# Editing a minibinder against a PRD domain-containing protein

A phenylalanine, one helical turn from a histidine, was the landmark of this site on a PRD domain-containing protein from Ligilactobacillus acidipiscis. The site also offered other aromatic rings and several arginines to a 94-residue helical minibinder.

Target sequence: MDSLYLIEKRTGIRLPKSELTFLTYHYVDAQNNSEGTIQSAKLAELTNRAIEIVQYHYQLILDQNSANYVRFVTHLRFFILRQLHQGSEEVPKVDPQLLAIVKENYKKAFQGAQKVGKMLIEIMGCQVSEEELFYLTLHIDRVTRRQ

Starting binder: SSEEEKEKEKKEIKKLLKILENKYGEIEKEIEKIEKRLERVEEEKEEEEDEEKKEEIIKIEIKVLKNLYKTMKKLHQVWQKIEVAELRLELLNQ

This is the structural model for those sequences.
Amino acid sequence: MDSLYLIEKRTGIRLPKSELTFLTYHYVDAQNNSEGTIQSAKLAELTNRAIEIVQYHYQLILDQNSANYVRFVTHLRFFILRQLHQGSEEVPKVDPQLLAIVKENYKKAFQGAQKVGKMLIEIMGCQVSEEELFYLTLHIDRVTRRQ
Amino acid sequence: SSEEEKEKEKKEIKKLLKILENKYGEIEKEIEKIEKRLERVEEEKEEEEDEEKKEEIIKIEIKVLKNLYKTMKKLHQVWQKIEVAELRLELLNQ
């Protein structure tokens, strides 16, 4: 049975190719782990909740056809996967001066990132680093800005 | 002067951005090649009727998917560097 087809059949959702790739890798990795299918569904659920938090925070609907939306969702999936694996991978370090400037100059996006981070902390009991919040802020700002 | 130092830094960041954007494009092309290989593996899998041979093709498919995932992660990491470089330019233009 095709692993991509099995994921689509069990979830009942037709997924974009990039989403199928993330879920397939997680499914394959979890074949060394009995909870893989549950974690794939949880990844999708948490990703959707994060998107909803940002849309509600900004009072807008994100353009799912934009490159910035694809990059935002890709970032969310890597971010959430890191938390599901209890921070098994590190994000690039950030110059503390840039972090401070982002908190000050991108306040609405930073507040959105904090709400997404709070959701994950409450659901998974994880820790969300300042580096995670920095990159999430940049993605939220880009996906919510009109070009 | 301070203005000359800002212009020099902007020029250096724009040079870095060009390097990163070229690397981004190279990785995009790599992803396209992996996706085409995946399509061929999926076709071979569909055509195979022997369950033991099909299982071997599935193992190959999984390996190609792992490579695709790793390469997509590399692309995203380059994108994050582009985002930081663009932020630095934005701050210099204030």
């Amino acid at each position: 049975m095709d692993s991509l087809y099995l994921i689509e059949k069990r979830t009942g959702i037709r997924l974009p190719k990039s989403e199928l790739t993330f879920l397939t890798y997680h499914y394959v990795d979890a074949q060394n782990n009995s909870e893989g299918t549950i974690q794939s569904a949880k990844l999708a659920e948490l990703t959707n909740r994060a998107i909803e938090i940002v849309q509600y925070h900004y009072q807008l609907i994100l353009d799912q056809n934009s490159a910035n939306y694809v990059r935002f969702v890709t970032h969310l999936r890597f971010f959430i996967l890191r938390q599901l694996h209890q921070g098994s991978e590190e994000v690039p370090k950030v110059d503390p001066q840039l972090l401070a400037i982002v908190k000050e100059n991108y306040k609405k996006a930073f507040q959105g990132a904090q709400k997404v981070g709070k959701m994950l902390i409450e659901i998974m009991g994880c820790q969300v680093s300042e580096e995670e919040l920095f990159y999430l802020t940049l993605h939220i700002d880009r996906v919510t800005r009109r070009q | 002067s301070s203005e000359e130092e800002k212009e020099k830094e902007k020029k250096e960041i724009k040079k870095l951005l060009k390097i990163l954007e070229n690397k981004y494009g190279e990785i995009e092309k790599e992803i396209e090649k992996i996706e085409k290989r995946l399509e061929r593996v999926e076709e071979e899998k569909e055509e195979e009727e022997d369950e033991e041979k099909k299982e071997e093709i599935i193992k190959i498919e999984i390996k190609v998917l792992k490579n695709l995932y790793k390469t997509m992660k590399k692309l995203h990491q380059v994108w994050q560097k582009i985002e930081v470089a663009e932020l630095r330019l934005e701050l210099l233009n204030q």

Every structure and binding effect described here was predicted by computation, not measured. Each round edited the working design, meaning the best binder so far, and was compared with it.

## Round 1: Y to G at position 69, R to W at position 88

Binder Y69 lay against target F22, Y25, F78 and L81, and R88 against target L98. The pair was predicted to be deleterious. W88 still reached L98, but G69 held nothing and the binder shifted, probably because the hydrophobic patch had lost its covering ring.

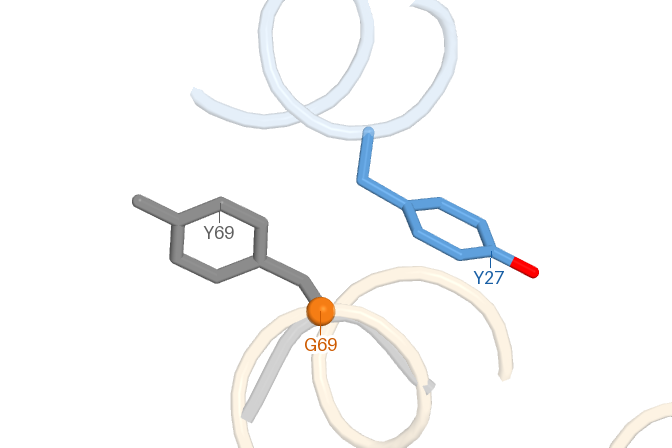
Y to G at position 69 near target Y27, with the old side chain gray, the new orange and target residues blue. These views use one predicted model apiece and draw its polar contacts as dashes; the description keeps to bonds found in a majority of the models.

## Round 2: K to M at position 66, H to I at 76, E to D at 86

Binder K66 touched target V28, H76 met H75 and F78, and E86 paired with R142. The predicted effect was neutral, so the working design stood. In a shifted pose, M66 found target L15, E19 and L23, I76 packed without the hydrogen bond to H75, and D86 kept the salt bridge. Gains and losses may have cancelled.

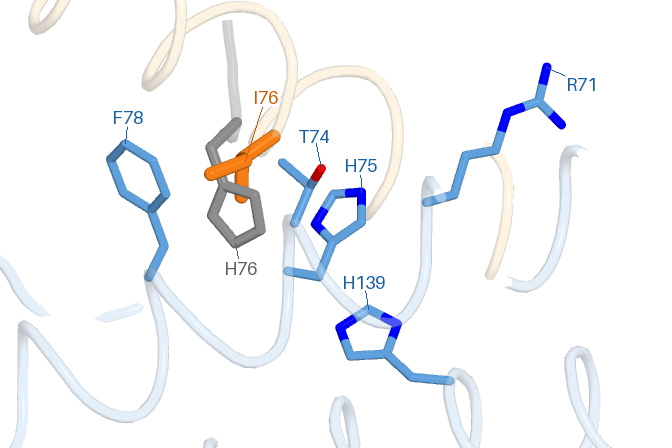
H to I at position 76, with target H75 and F78.

## Round 3: L to F at position 75, E to L at position 83

Binder L75 had no lasting partner, while E83 lay against target L138, hydrogen-bonded to H139 and paired with R142. These edits were predicted to be beneficial, and both were carried forward. F75 found no partner either. L83 packed on the same residues without polar bonds, and binder L87 gained target V102. A nonpolar side chain plausibly suited this spot, though neither edit was tested alone.

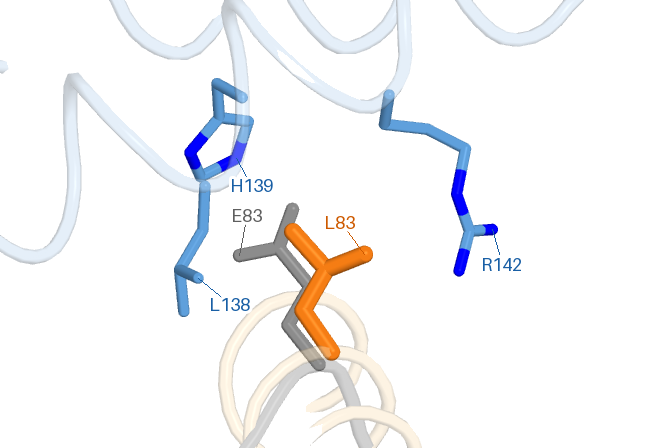
E to L at position 83, with target L138, H139 and R142.

## Round 4: K to P at position 73, L to E at position 83

Binder K73 met target F78 and E89, and L83 rested on L138, H139 and R142. The change came out as deleterious in the prediction. E83 recovered its polar bonds, but P73 lost both partners and the pose moved. Proline, lacking a backbone NH, may have disturbed the helix.

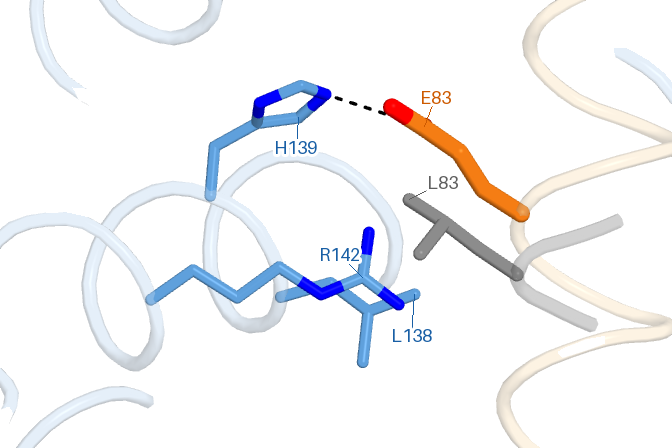
L to E at position 83, with target L138, H139 and R142.

## Round 5: L to S at position 38, Q to E at 80, L to F at 91

Binder L38 grazed target L20, Q80 contacted H75, Y135 and H139, and L91 touched I101. Predicted to be neutral, the set was dropped. E80 and F91 kept those partners and S38 lost only a marginal contact, which probably explained the tie.

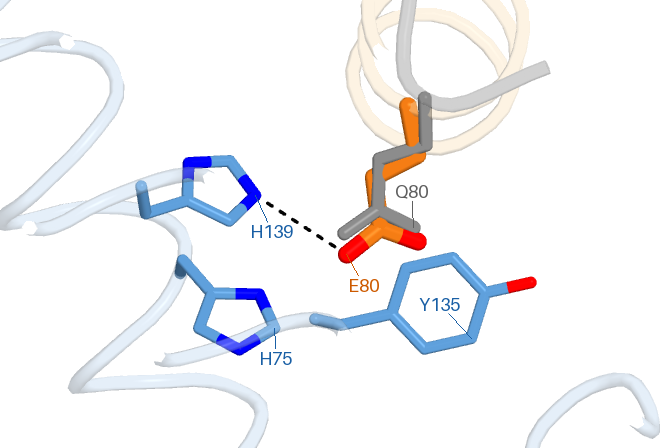
Q to E at position 80, with target H75, Y135 and H139.

## Round 6: L to Q at position 65, E to L at 86, E to M at 90

Binder L65 sat on target T24, E86 paired with R142, and E90 bonded to Y106 and R145. The predicted effect was deleterious. The pose shifted, leaving Q65 and L86 with glancing contacts and M90 against target Y106. Losing both salt bridges was a likely cause.

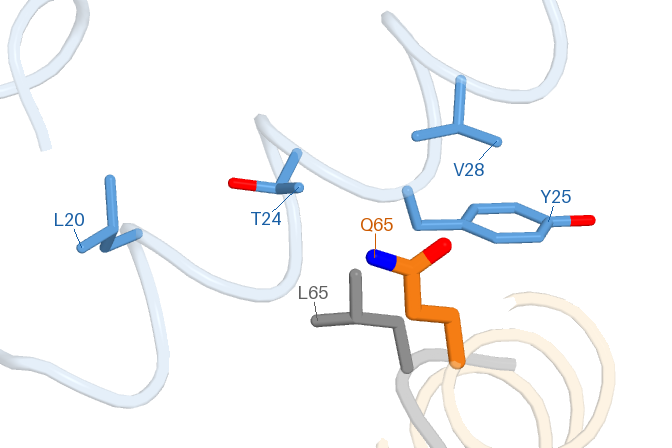
L to Q at position 65, with target T24 and Y25.

## Round 7: E to K at position 30, E to R at 42, L to E at 65

Binder E30 and E42 had no stable partners, while L65 packed on target T24 and made a backbone hydrogen bond to it. The trio was predicted to be beneficial and joined the working design. R42 took over T24, E65 skimmed that area, and K30 stayed free. In the new pose, binder E21 paired with target R71, and binder Y24 moved its hydrogen bond from R71 to target H75. Closer engagement of the binder's first helix may have supplied the gain.

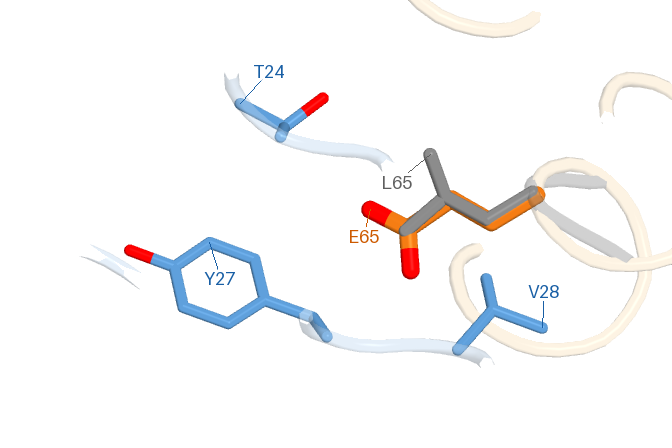
L to E at position 65, with target T24, Y27 and V28.

## Round 8: E to G at position 65, E to W at 86, E to I at 90

Binder E65 skimmed the target around T24, E86 paired with R142 and R146, and E90 bonded to Y106 and R145. This combination was predicted to be strongly deleterious. The binder moved, W86 landed on target L4, and I90 only brushed Y106. Uncharged replacements presumably could not satisfy the arginines, and glycine may have loosened the helix.

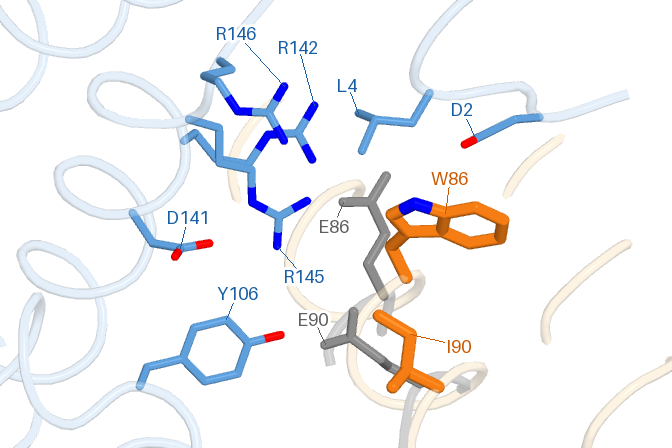
E to W at position 86 and E to I at 90, with target L4, Y106, R142, R145 and R146.

## Round 9: E to L at position 21, E to M at position 86

Binder E21 formed a salt bridge with target R71, as E86 did with R142 and R146. A strongly deleterious effect was predicted. L21 and M86 settled instead on target I7 and L4, suggesting that the charge pairs had helped hold the binder in register.

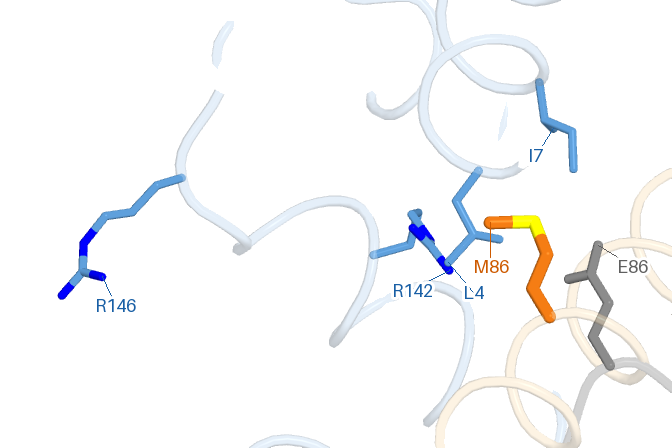
E to M at position 86, with target L4, I7, R142 and R146.

## Round 10: M to W at position 72, L to H at position 83

Binder M72 rested on target F22 and F78, and L83 on L138 and H139. Together the edits were predicted to be severely deleterious. Both new residues kept those partners and added others, although binder R42 and E86 lost bonds to target T24 and R146. The contacts did not readily explain so large a drop; crowding or partial burial of histidine might have contributed.

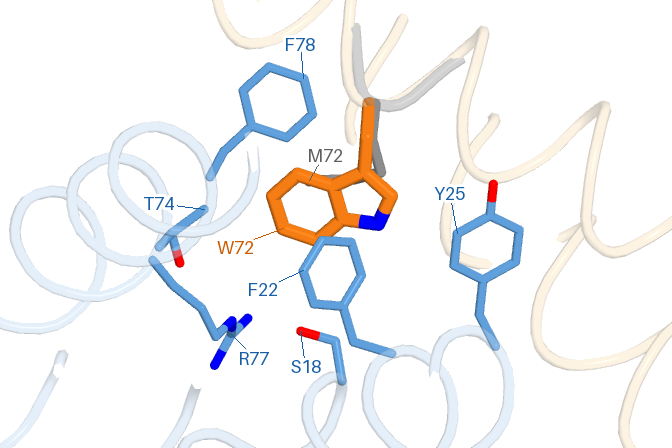
M to W at position 72, with target F22, T74 and F78.

## Round 11: L to G at position 68, F to M at 75, E to H at 86

Binder L68 held target Y25, F75 by now lay on T74 and H75, and E86 paired with R142 and R146. The prediction rated the set deleterious. G68 and M75 made only faint contact and H86 had no steady partner, so the cost may have been shared.

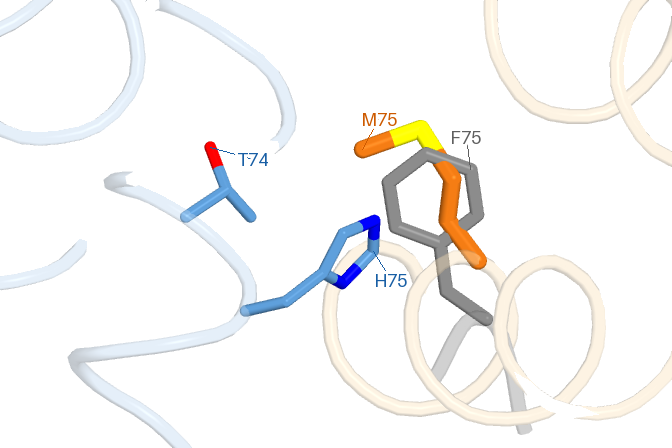
F to M at position 75, with target T74 and H75.

## Round 12: M to V at position 72, W to S at position 79

Binder M72 touched target F22 and F78, while W79 spanned R71, H75, H139 and R142, hydrogen-bonding to H139. Shrinking both was predicted to be deleterious. V72 kept only F78, S79 lost contact and the pose changed, probably because the short side chains could not reach across.

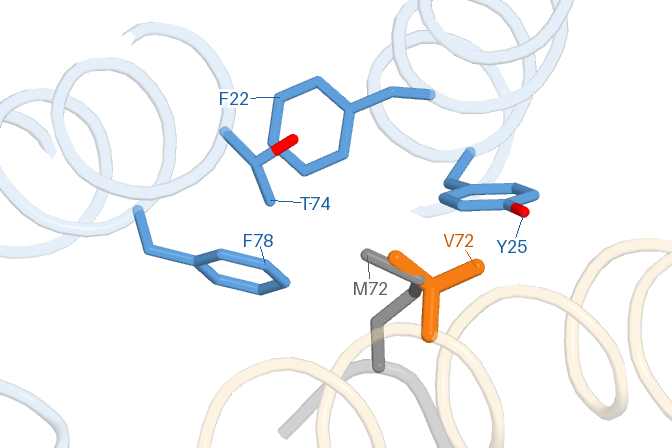
M to V at position 72, with target F22 and F78.

## Round 13: M to I at position 72, Q to M at 80, R to N at 88

Binder M72 contacted target F22 and F78, Q80 met P92 and Y135, and R88 had no regular partner. The computed outcome was neutral, and nothing was kept. Despite a shift, I72 retained both phenylalanines and M80 retained Y135, which perhaps preserved enough packing.

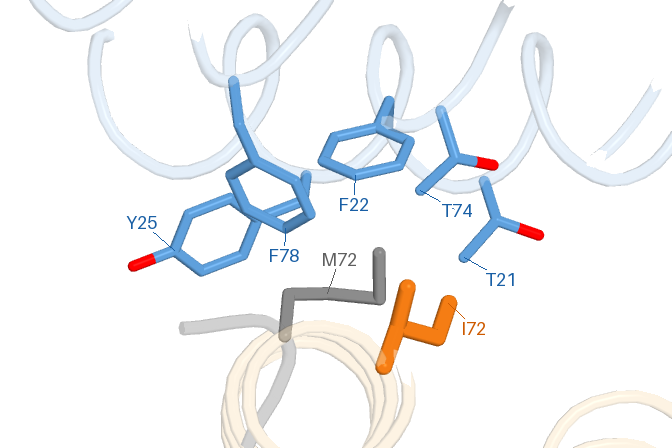
M to I at position 72, with target F22 and F78.

## Round 14: Y to F at position 24, L to F at position 38

Binder Y24 lay on target R71 and H75, hydrogen-bonding to the latter, and L38 grazed T21. The edits were predicted to be deleterious. F24 kept only R71, F38 pressed on T21, and binder E21 and R42 lost their polar bonds as the pose moved. Either the missing hydroxyl or the added bulk could have been responsible.

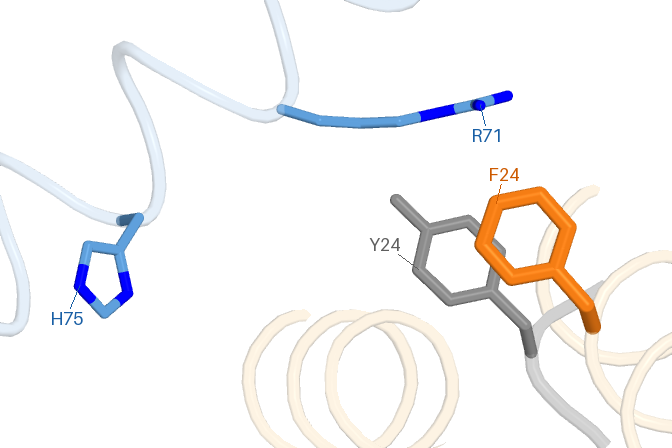
Y to F at position 24, with target R71 and H75.

## Round 15: E to Q at position 35, H to Q at 76, V to Y at 84

Binder E35 touched target S18 and T21, H76 contacted H75, F78 and R82, and V84 met Y135. With a neutral prediction, the working design stayed unchanged. Q35 hydrogen-bonded to target T21, Q76 to Y25 and R82, and Y84 added L98 and F134. Binder Y69 lost target F78 and L81, possibly offsetting those gains.

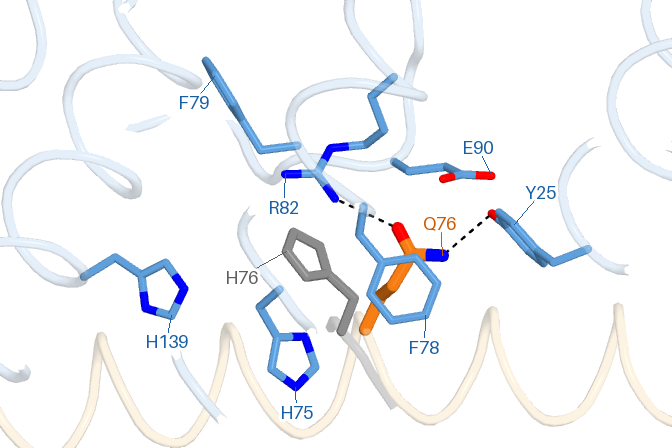
H to Q at position 76, with target Y25, H75, F78 and R82.

## Round 16: K to Y at position 73, W to L at 79, Q to D at 80

Binder K73 leaned on target F78, W79 spanned R71, H75, H139 and R142, and Q80 met P92 and Y135. The result was predicted to be strongly deleterious. Y73 kept F78 and D80 hydrogen-bonded to H139, but L79 reached only R71 in a shifted pose. Losing the broad indole ring probably contributed.

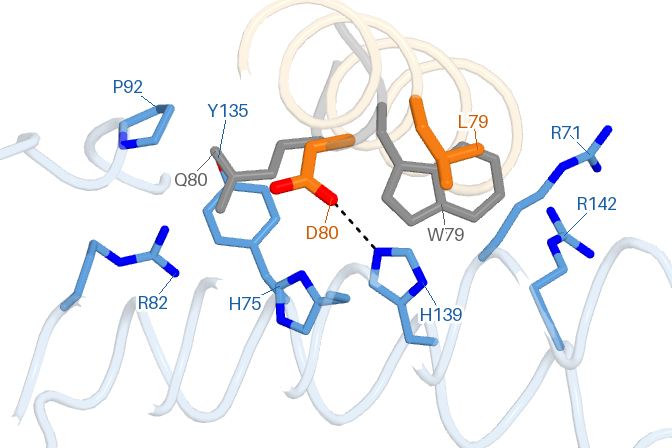
W to L at position 79 and Q to D at 80, with target R71, H75, Y135 and H139.

## What this target wanted from a binder

The best design emerged in round 7 and was predicted to be far better than the start. It carried F75 and L83 from round 3, plus K30, R42 and E65.

Final binder: SSEEEKEKEKKEIKKLLKILENKYGEIEKKIEKIEKRLERVREEKEEEEDEEKKEEIIKIEIKVEKNLYKTMKKFHQVWQKILVAELRLELLNQ

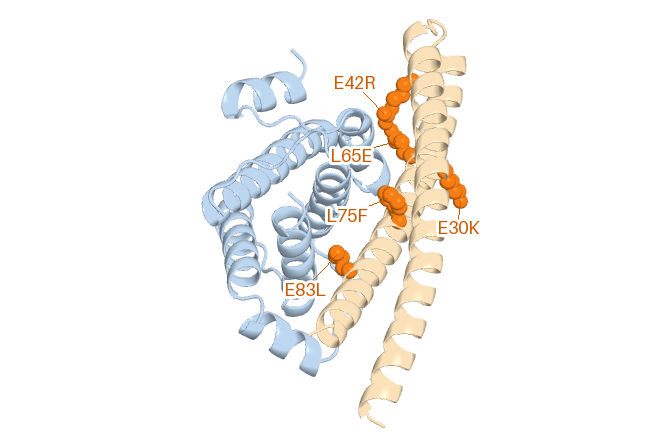
The final complex, with the target pale blue, the binder pale orange and side chains that differ from the start as orange spheres.

Because edits came in groups, preferences at single positions remained inferences. On the binder's second helix, the predictions favored an aromatic Y69 and a medium-sized hydrophobic residue at 72, M or I, over the target patch of F22, Y25 and F78. They also favored L68 and F75 for packing, a broad W79 across target H75 and H139, and a nonpolar L83 against target L138.

Around that core, they favored acids at binder positions 21, 86 and 90, facing target R71, R142, R145 and R146, and hydrogen bonds from binder Y24 and R42 to target H75 and T24. Binder positions 76, 80, 84 and 91 accepted some substitutions. The predictions argued against glycine or proline in the contact helix, shrinking Y69 or W79, and trading the arginine-facing acids for hydrophobic side chains.